Client: The target is an outer membrane protein from Selenomonas.

Target sequence: MKQNKKRMAMLAGAFAVMTLAAGCGKAEIGYVDPSRVEKEAPAIVNIDAEMKSKMEEVQKQAQEELNAKQAQGAPPEEMQQAQQQAMGKMQQTGSIYDQQKTIKLQTAVGEIARTKKLDAVLFNVDEQKLVHLGGTDITDDVIKALQ

Starting minibinder sequence: QFYAVYVNKEKDAGSIMLAILEILAEYYALRGIDITPEELIEKALSIILKILGYESIDEVSDEELKKIYEEFKKPAEEFIKRFEENQ

A model of the two together, with the target as the first chain:
Amino acid sequence: MKQNKKRMAMLAGAFAVMTLAAGCGKAEIGYVDPSRVEKEAPAIVNIDAEMKSKMEEVQKQAQEELNAKQAQGAPPEEMQQAQQQAMGKMQQTGSIYDQQKTIKLQTAVGEIARTKKLDAVLFNVDEQKLVHLGGTDITDDVIKALQ
Amino acid sequence: QFYAVYVNKEKDAGSIMLAILEILAEYYALRGIDITPEELIEKALSIILKILGYESIDEVSDEELKKIYEEFKKPAEEFIKRFEENQ
């Protein structure tokens, strides 16, 4: 919405100049490589394995329900409604596991950031280029904390 | 895609915002992607808002937004001017 874009610009402009007005020190930024966390952090790997197993089970049950309704001669509106419900269950399952990963990641990063006196930590999708812009790569620390 | 997983709420928000803006500007410059200062500011704010628990700027009250804007309106305009001069 255009109103939100104007509100966004006003707020961002105010935040961007607070350093100029307050004379505060430079913020310290940390980076995390999400690719490495997903592959190497045992807690995250375990959640992903559980999600994969649960998603396969949910998909199988949904397909069996759809097949049964089709065999009973369900009309097209009932089949469409059943397909929408199946998609909803899949999305809900994925969301639960994504939330678990997010909570664990945020908790580990928060503890590390406080200890290392970082002011923000960003997910680094291109770690090599972002590390060269300055900042602290805490990927190893995060992986170690997510046992 | 950049988003924050932690923000120190006791640190001056302008300092954090400026650091994120500089990172985003370099990120797009390295990729040869044109971006306006307003777009950079919107992306940086979106990063900060998500870690603070907001899905969008709609969750910030109009009163808070107006107070912040009026307090920093002139310095904000100077920041945008300096950013465009350094492009």

Consultant: All structures and binding changes discussed here are computed predictions, not measurements.

Client: What do I47L and S61N do? Binder I47, in helix 2, only grazes target L122, and S61, in a loop, grazes target R7.

Consultant: Predicted affinity stays about the same. The binder shifts, L47 brushes target L122 and V125, and N61 makes no lasting contact. Both positions seem peripheral, and the starting design remains the parent sequence.

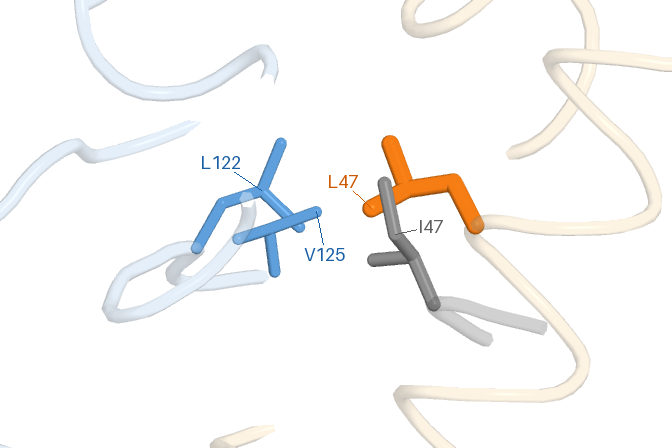
I47L is shown near target L122 and V125, with the old side chain gray, the new one orange and target residues blue. The close-ups each come from a single predicted structure, whose polar contacts are dashed; the text counts only contacts that most of the models share.

Client: How about V5I? Binder V5, in the strand, rests against target V109, V121 and F123 and forms a backbone hydrogen bond with V121.

Consultant: It is predicted to be harmless, but is not kept. The longer isoleucine preserves those contacts and reaches target Q106, while the pose moves and some contacts elsewhere disappear, perhaps cancelling any gain.

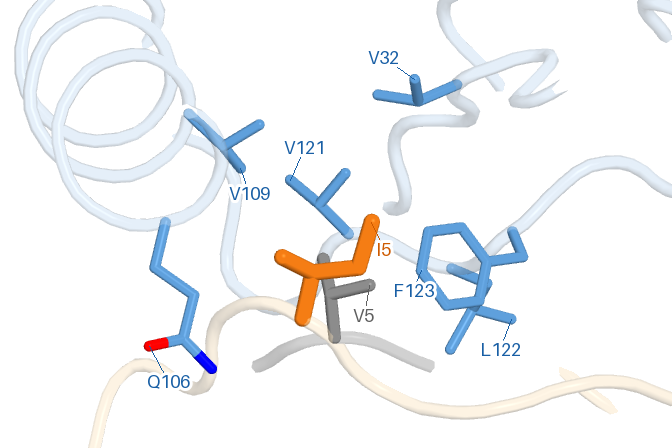
V5I is shown with target Q106, V109, V121 and F123, the old binder overlaid on the new pose.

Client: What about I23F? Binder I23, in helix 1, lies against target I29 and Y31.

Consultant: This is expected to enhance affinity, and it joins the parent sequence. F23 retains both neighbors and adds target L122 and H132. The broad ring probably covers more of this largely hydrophobic surface than isoleucine can.

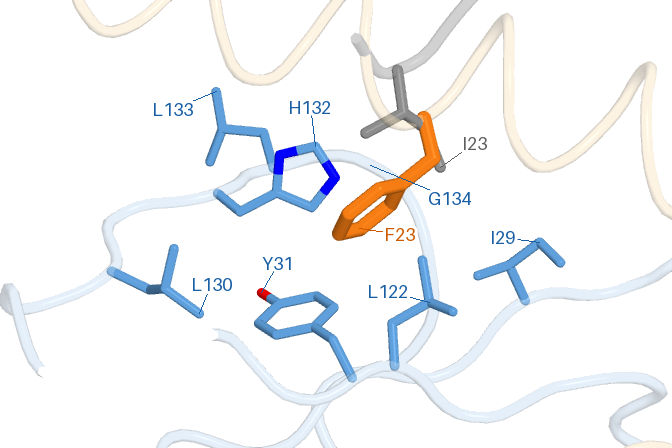
I23F is shown among target I29, Y31, L122 and H132.

Client: And I47Y, at the binder position that skims target L122?

Consultant: The modelled interaction gets weaker, so I47 stays. Tyrosine makes no more of L122, and binder F23 loses target H132. Since leucine was tolerated here, the larger ring may disturb nearby packing, though the contacts don't establish that.

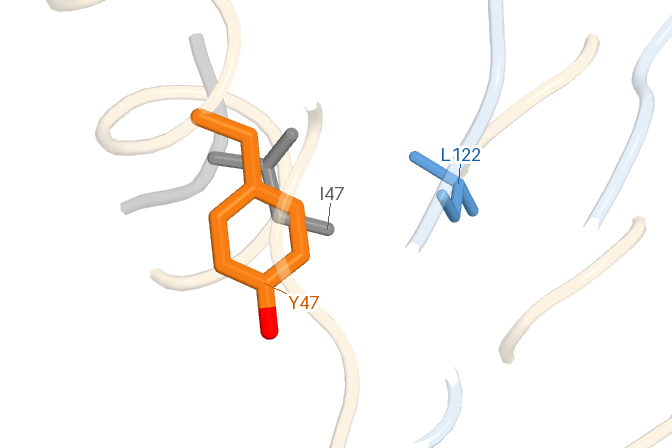
I47Y is shown beside target L122.

Client: What happens with L52M and I68M? Binder L52, in helix 2, has no consistent target partner, and I68, in helix 3, touches target L11.

Consultant: Predicted affinity hardly moves, and neither is adopted. M68 spreads across target L11, A14 and F15, and M52 grazes F15. Binder F23 again loses target H132, which may offset the extra hydrophobic contact.

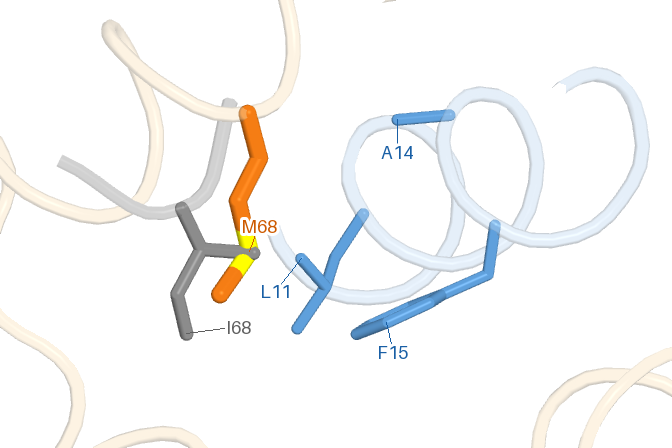
I68M is shown with target L11, A14 and F15.

Client: How do I16M and E26F fare in helix 1? Binder I16 lightly touches target A27, D119 and A120, while E26 contacts target H132 and hydrogen bonds to the G134 backbone.

Consultant: The pair is expected neither to help nor to hurt, leaving the parent sequence unchanged. M16 settles against target D119, and F26 against G134. This looks like an even trade of polar contact for packing.

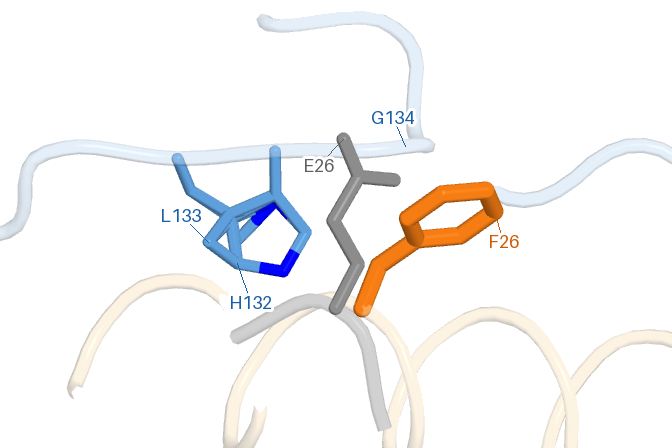
E26F is shown near target H132, L133 and G134.

Client: Suppose V5I is combined with L30E. Binder V5 sits against target V109, V121 and F123, and L30, in helix 1, against target H132 and L133.

Consultant: Predicted affinity rises, and both mutations are carried forward. I5 adds target L105 and Q106. E30 keeps leucine's neighbors and hydrogen bonds to target H132 and the L133 backbone, so this loop seems to welcome a polar partner. V5I alone was neutral in an earlier parent sequence, which hints at a role for E30, but no variant isolates it.

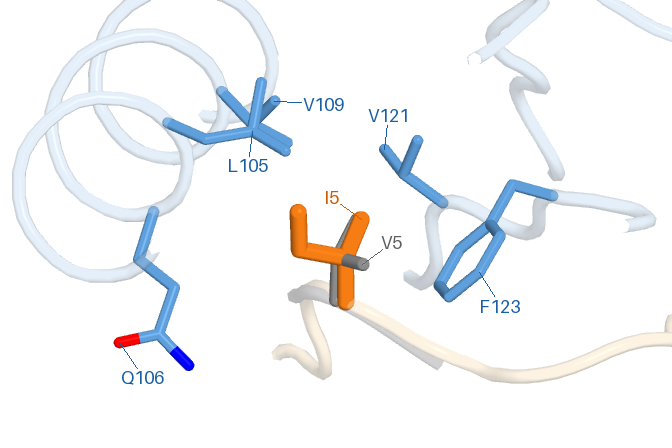
V5I is shown with target L105, Q106, V109, V121 and F123.

Client: What does F2L do? Binder F2, just before the strand, nestles against target F123, N124 and L130.

Consultant: Predicted affinity falls sharply, so F2 stays. Leucine holds only target N124, and binder F23 and E26 lose target H132. The ring probably spans F123 and L130 in a way that steadies the neighboring interface.

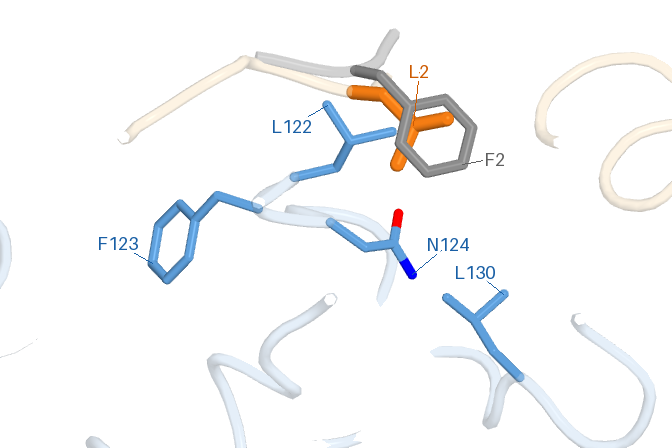
F2L is shown with target F123, N124 and L130.

Client: And F2L together with V7L? Binder V7, in the strand, just brushes target D119 and A120.

Consultant: The modelled interaction gets much weaker, and both are dropped. L2 touches target N124 and V125 but misses F123 and L130, while L7 remains marginal. F2L alone could account for a loss this large.

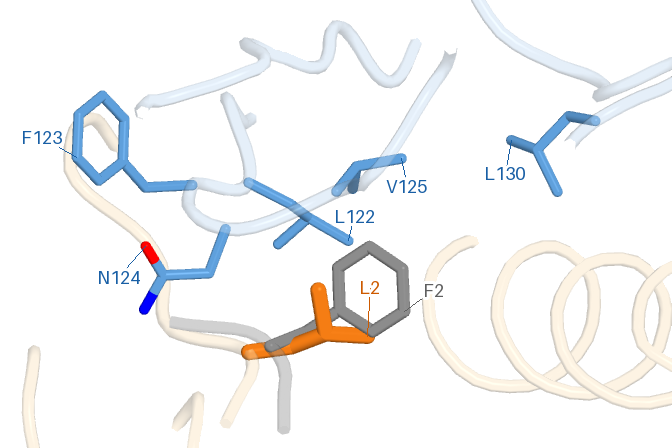
F2L is shown with target F123, N124, V125 and L130.

Client: What if F2I replaces that ring between target F123, N124 and L130?

Consultant: It is predicted to be harmful, though less so than leucine, and is not kept. I2 contacts target L122 and N124, and binder F23 and E30 lose their hydrogen bonds to target H132. Neither aliphatic replacement reaches F123 or L130, suggesting that hydrophobicity without the ring's shape is insufficient.

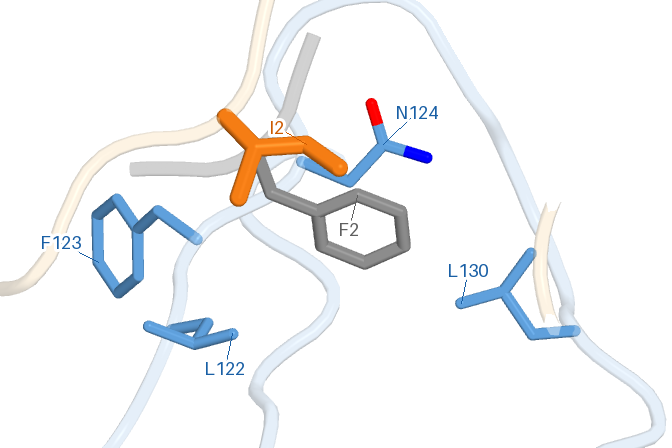
I2 from the F2I mutation is shown with target L122, F123, N124 and L130.

Client: How about Y27A with K73R? Binder Y27, in helix 1, hydrogen bonds to target N124 and E127 and touches L130 and H132. K73, in helix 3, grazes target M18.

Consultant: They are expected to reduce affinity greatly, so neither is retained. A27 scarcely reaches target L130, and R73 has no stable contact. Losing tyrosine's ring and hydroxyl is the likelier cause, though the mutations are not separated.

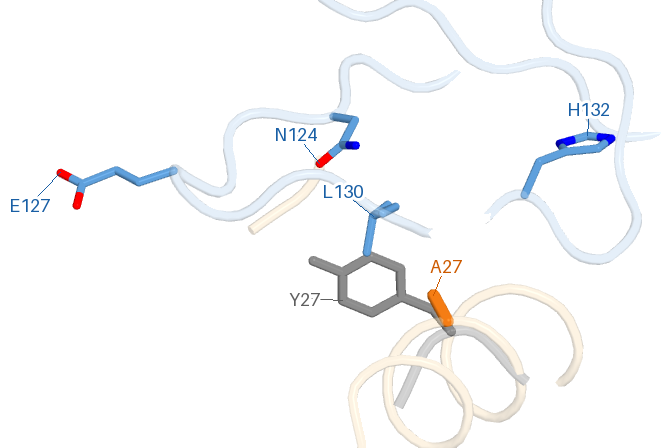
Y27A is shown with target N124, E127, L130 and H132.

Client: What about K11R and D58E, both in loops? Binder K11 leans on target A27 and D119, and D58 hydrogen bonds to target N4.

Consultant: The modelled interaction is essentially unchanged, as is the parent sequence. R11 adds a salt bridge to target D119 and a hydrogen bond to the G25 backbone, while E58 still bonds to N4. Such polar contacts may gain little over contact with water.

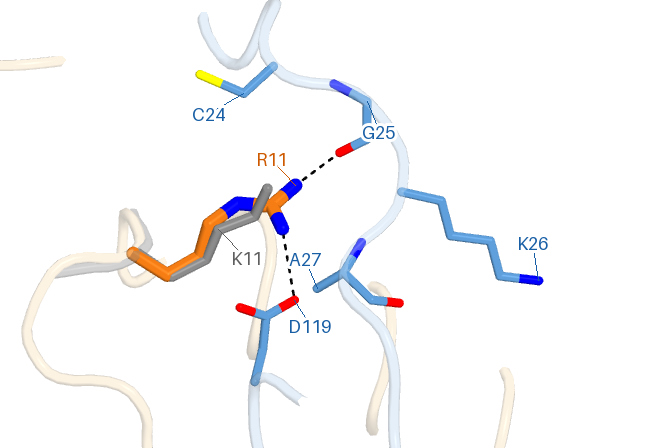
K11R is shown with target G25, A27 and D119.

Client: And M17W with D58N? Binder M17, in helix 1, touches target F15, and D58 has that bond to target N4.

Consultant: These are predicted to be harmless, without earning a place. W17 covers target A12 as well as F15, and N58 preserves the hydrogen bond. Apparently position 17 has room to spare and position 58 needs no charge.

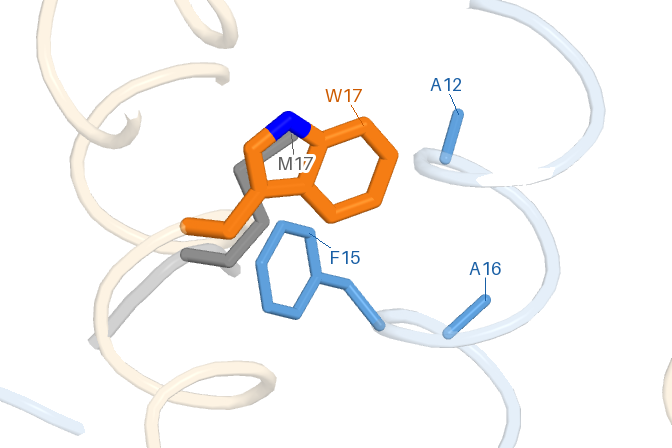
M17W is shown with target A12, F15 and A16.

Client: What comes of R31N and I80V? Binder R31, in helix 1, forms a salt bridge with target E127 and a hydrogen bond to the V131 backbone. I80, in helix 3, has no regular target contact.

Consultant: Predicted affinity holds level, and the parent sequence stands. N31 keeps the backbone bond and touches target L130, while V80 stays off the interface. The salt bridge appears dispensable.

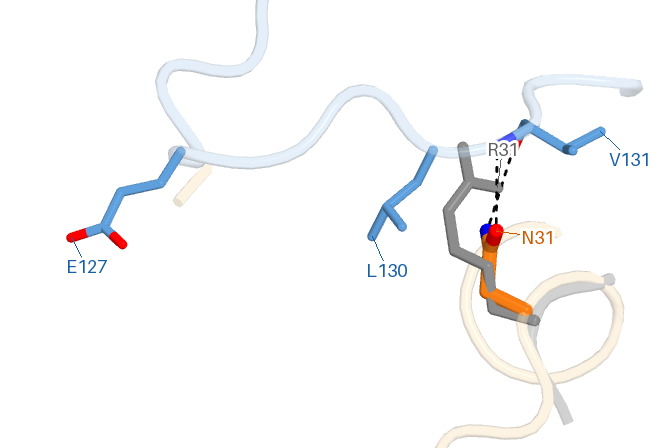
R31N is shown with target E127, L130 and V131.

Client: How do I57R and I68Y turn out? Binder I57, in a loop, touches target N4, R7 and M8, its backbone hydrogen bonding to R7. I68 rests on target L11.

Consultant: They are expected to help, and both enter the parent sequence. The pose changes: R57 lets go of the target, while Y68 lies against target L11 and F15 and hydrogen bonds to the L11 backbone. Binder L52, G53 and Y54 now engage target R7 or L11 as binder L45 withdraws. The gain may come from this rearrangement around the target's N-terminal helix, so neither mutation gets sole credit.

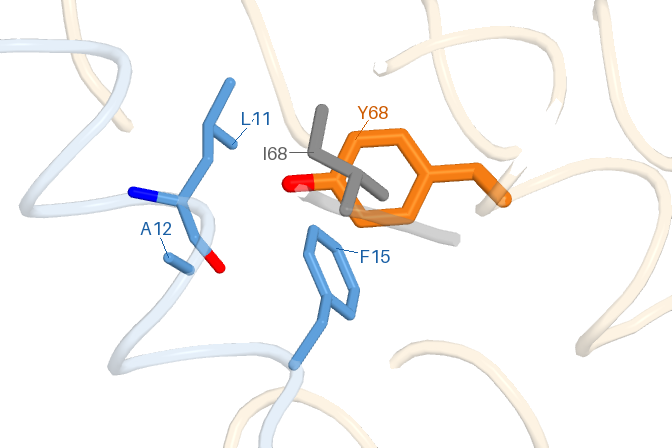
I68Y is shown with target L11, A12 and F15, the old binder overlaid on the new pose.

Client: What about V7S and Y27Q? Binder V7 skims target D119 and A120, while Y27 bonds to target N124 and E127 and touches H132.

Consultant: The pair is predicted to be very harmful and is discarded. S7 stays marginal, and Q27 turns to target V131, abandoning tyrosine's partners. A flexible amide probably cannot replace the ring and hydroxyl, although serine could also destabilize the binder's strand.

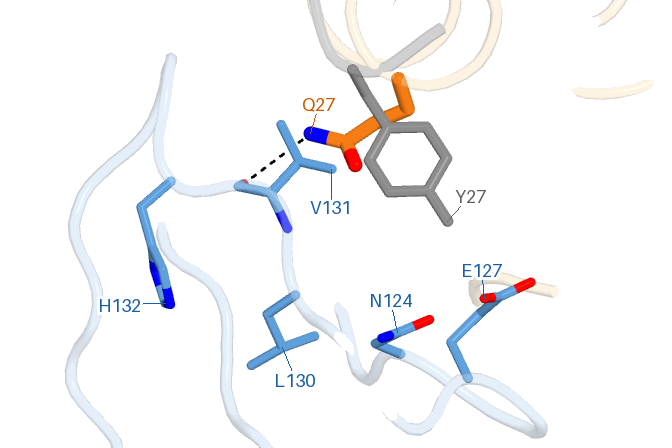
Y27Q is shown with target N124, E127, V131 and H132.

Client: And Y27E with E59R? Binder Y27 has those same partners, and E59, in a loop, forms a salt bridge with target R7.

Consultant: Predicted affinity falls, so both are left out. In a shifted pose, E27 touches target L130 and bonds to H132, while binder E30 loses its bonds to target H132 and L133. R59 loses the salt bridge. Either mutation could contribute, but every variant lacking Y27 gives up the bonds to target N124 and E127.

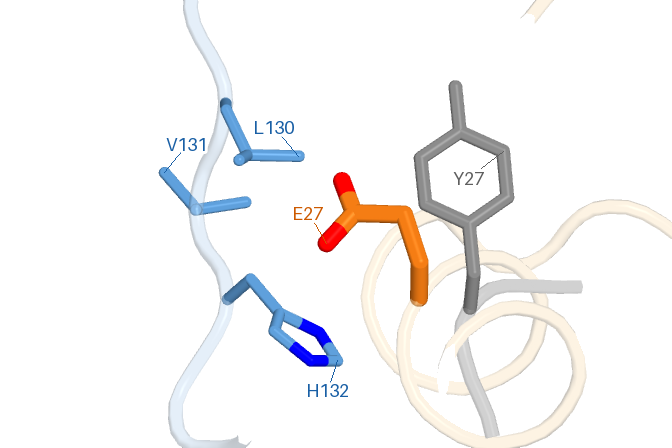
Y27E is shown with target L130, V131 and H132, the old binder overlaid on the new pose.

Client: What does F23Y do? Binder F23 contacts target I29, Y31, L122, H132 and G135, and its backbone bonds to H132.

Consultant: It is expected to hurt badly, so F23 remains. Y23 keeps target I29, Y31 and L122 and gains L133, but loses H132 and G135. Binder F2 also slips off target F123 and L130. The added hydroxyl may not fit this snug, mostly nonpolar site.

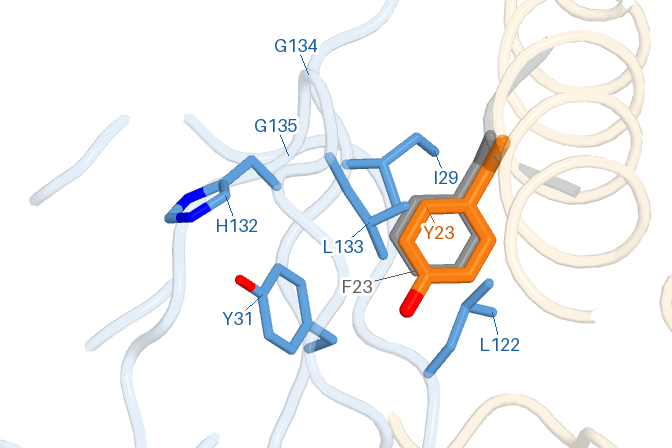
F23Y is shown among target I29, Y31, L122, H132, L133 and G135.

Client: How about N8K and A13I? Binder N8, just past the strand, bonds to target D119 through both backbone and side chain. A13, in helix 1, touches target A14.

Consultant: The modelled interaction gets weaker, and neither is adopted. K8 keeps the backbone bond but loses the side-chain one, with no salt bridge in return, and I13 loses its contact. Asparagine's short reach may suit target D119 better, or isoleucine may be too bulky at position 13.

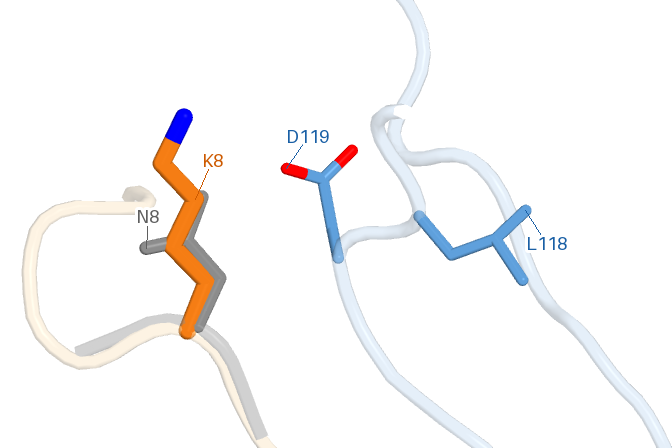
N8K is shown beside target L118 and D119.

Client: Which design comes out best, and what does this target want?

Consultant: The best carries V5I, I23F, L30E, I57R and I68Y. Its interface is confidently modelled, and its predicted affinity is far above the start's.

Final sequence: QFYAIYVNKEKDAGSIMLAILEFLAEYYAERGIDITPEELIEKALSIILKILGYESRDEVSDEELKKYYEEFKKPAEEFIKRFEENQ

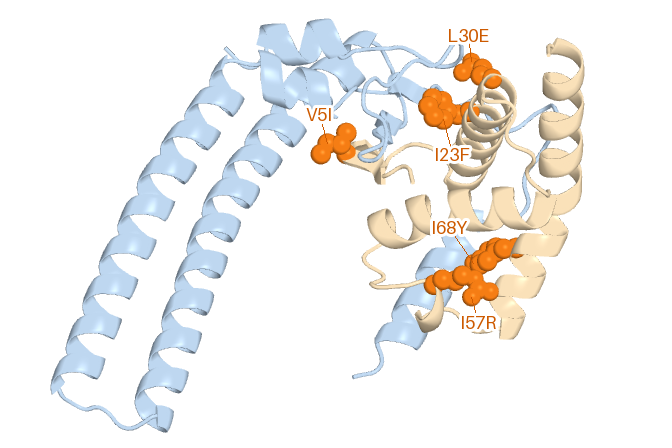
The final complex is shown with the target pale blue, the binder pale orange and the side chains that differ from the start as orange spheres.

The predictions favor a binder strand that pairs with the target backbone at D119, V121 and F123, with a branched hydrophobic residue at binder position 5 and, more tentatively, asparagine at 8. The strongest preferences are aromatic: phenylalanine at 2 against target F123 and L130, phenylalanine at 23 against target I29, Y31, L122 and H132, and tyrosine at 27 bonding to target N124 and E127. With some doubt from paired mutations, they also favor glutamate at 30 facing target H132 and L133, and tyrosine at 68, alongside arginine at 57, to engage target L11 and F15.

The predictions argue against aliphatic residues at binder position 2, a hydroxyl on the ring at 23, replacing Y27, and tyrosine at 47. Extra contacts at binder positions 11, 17 and 58 bring no predicted gain.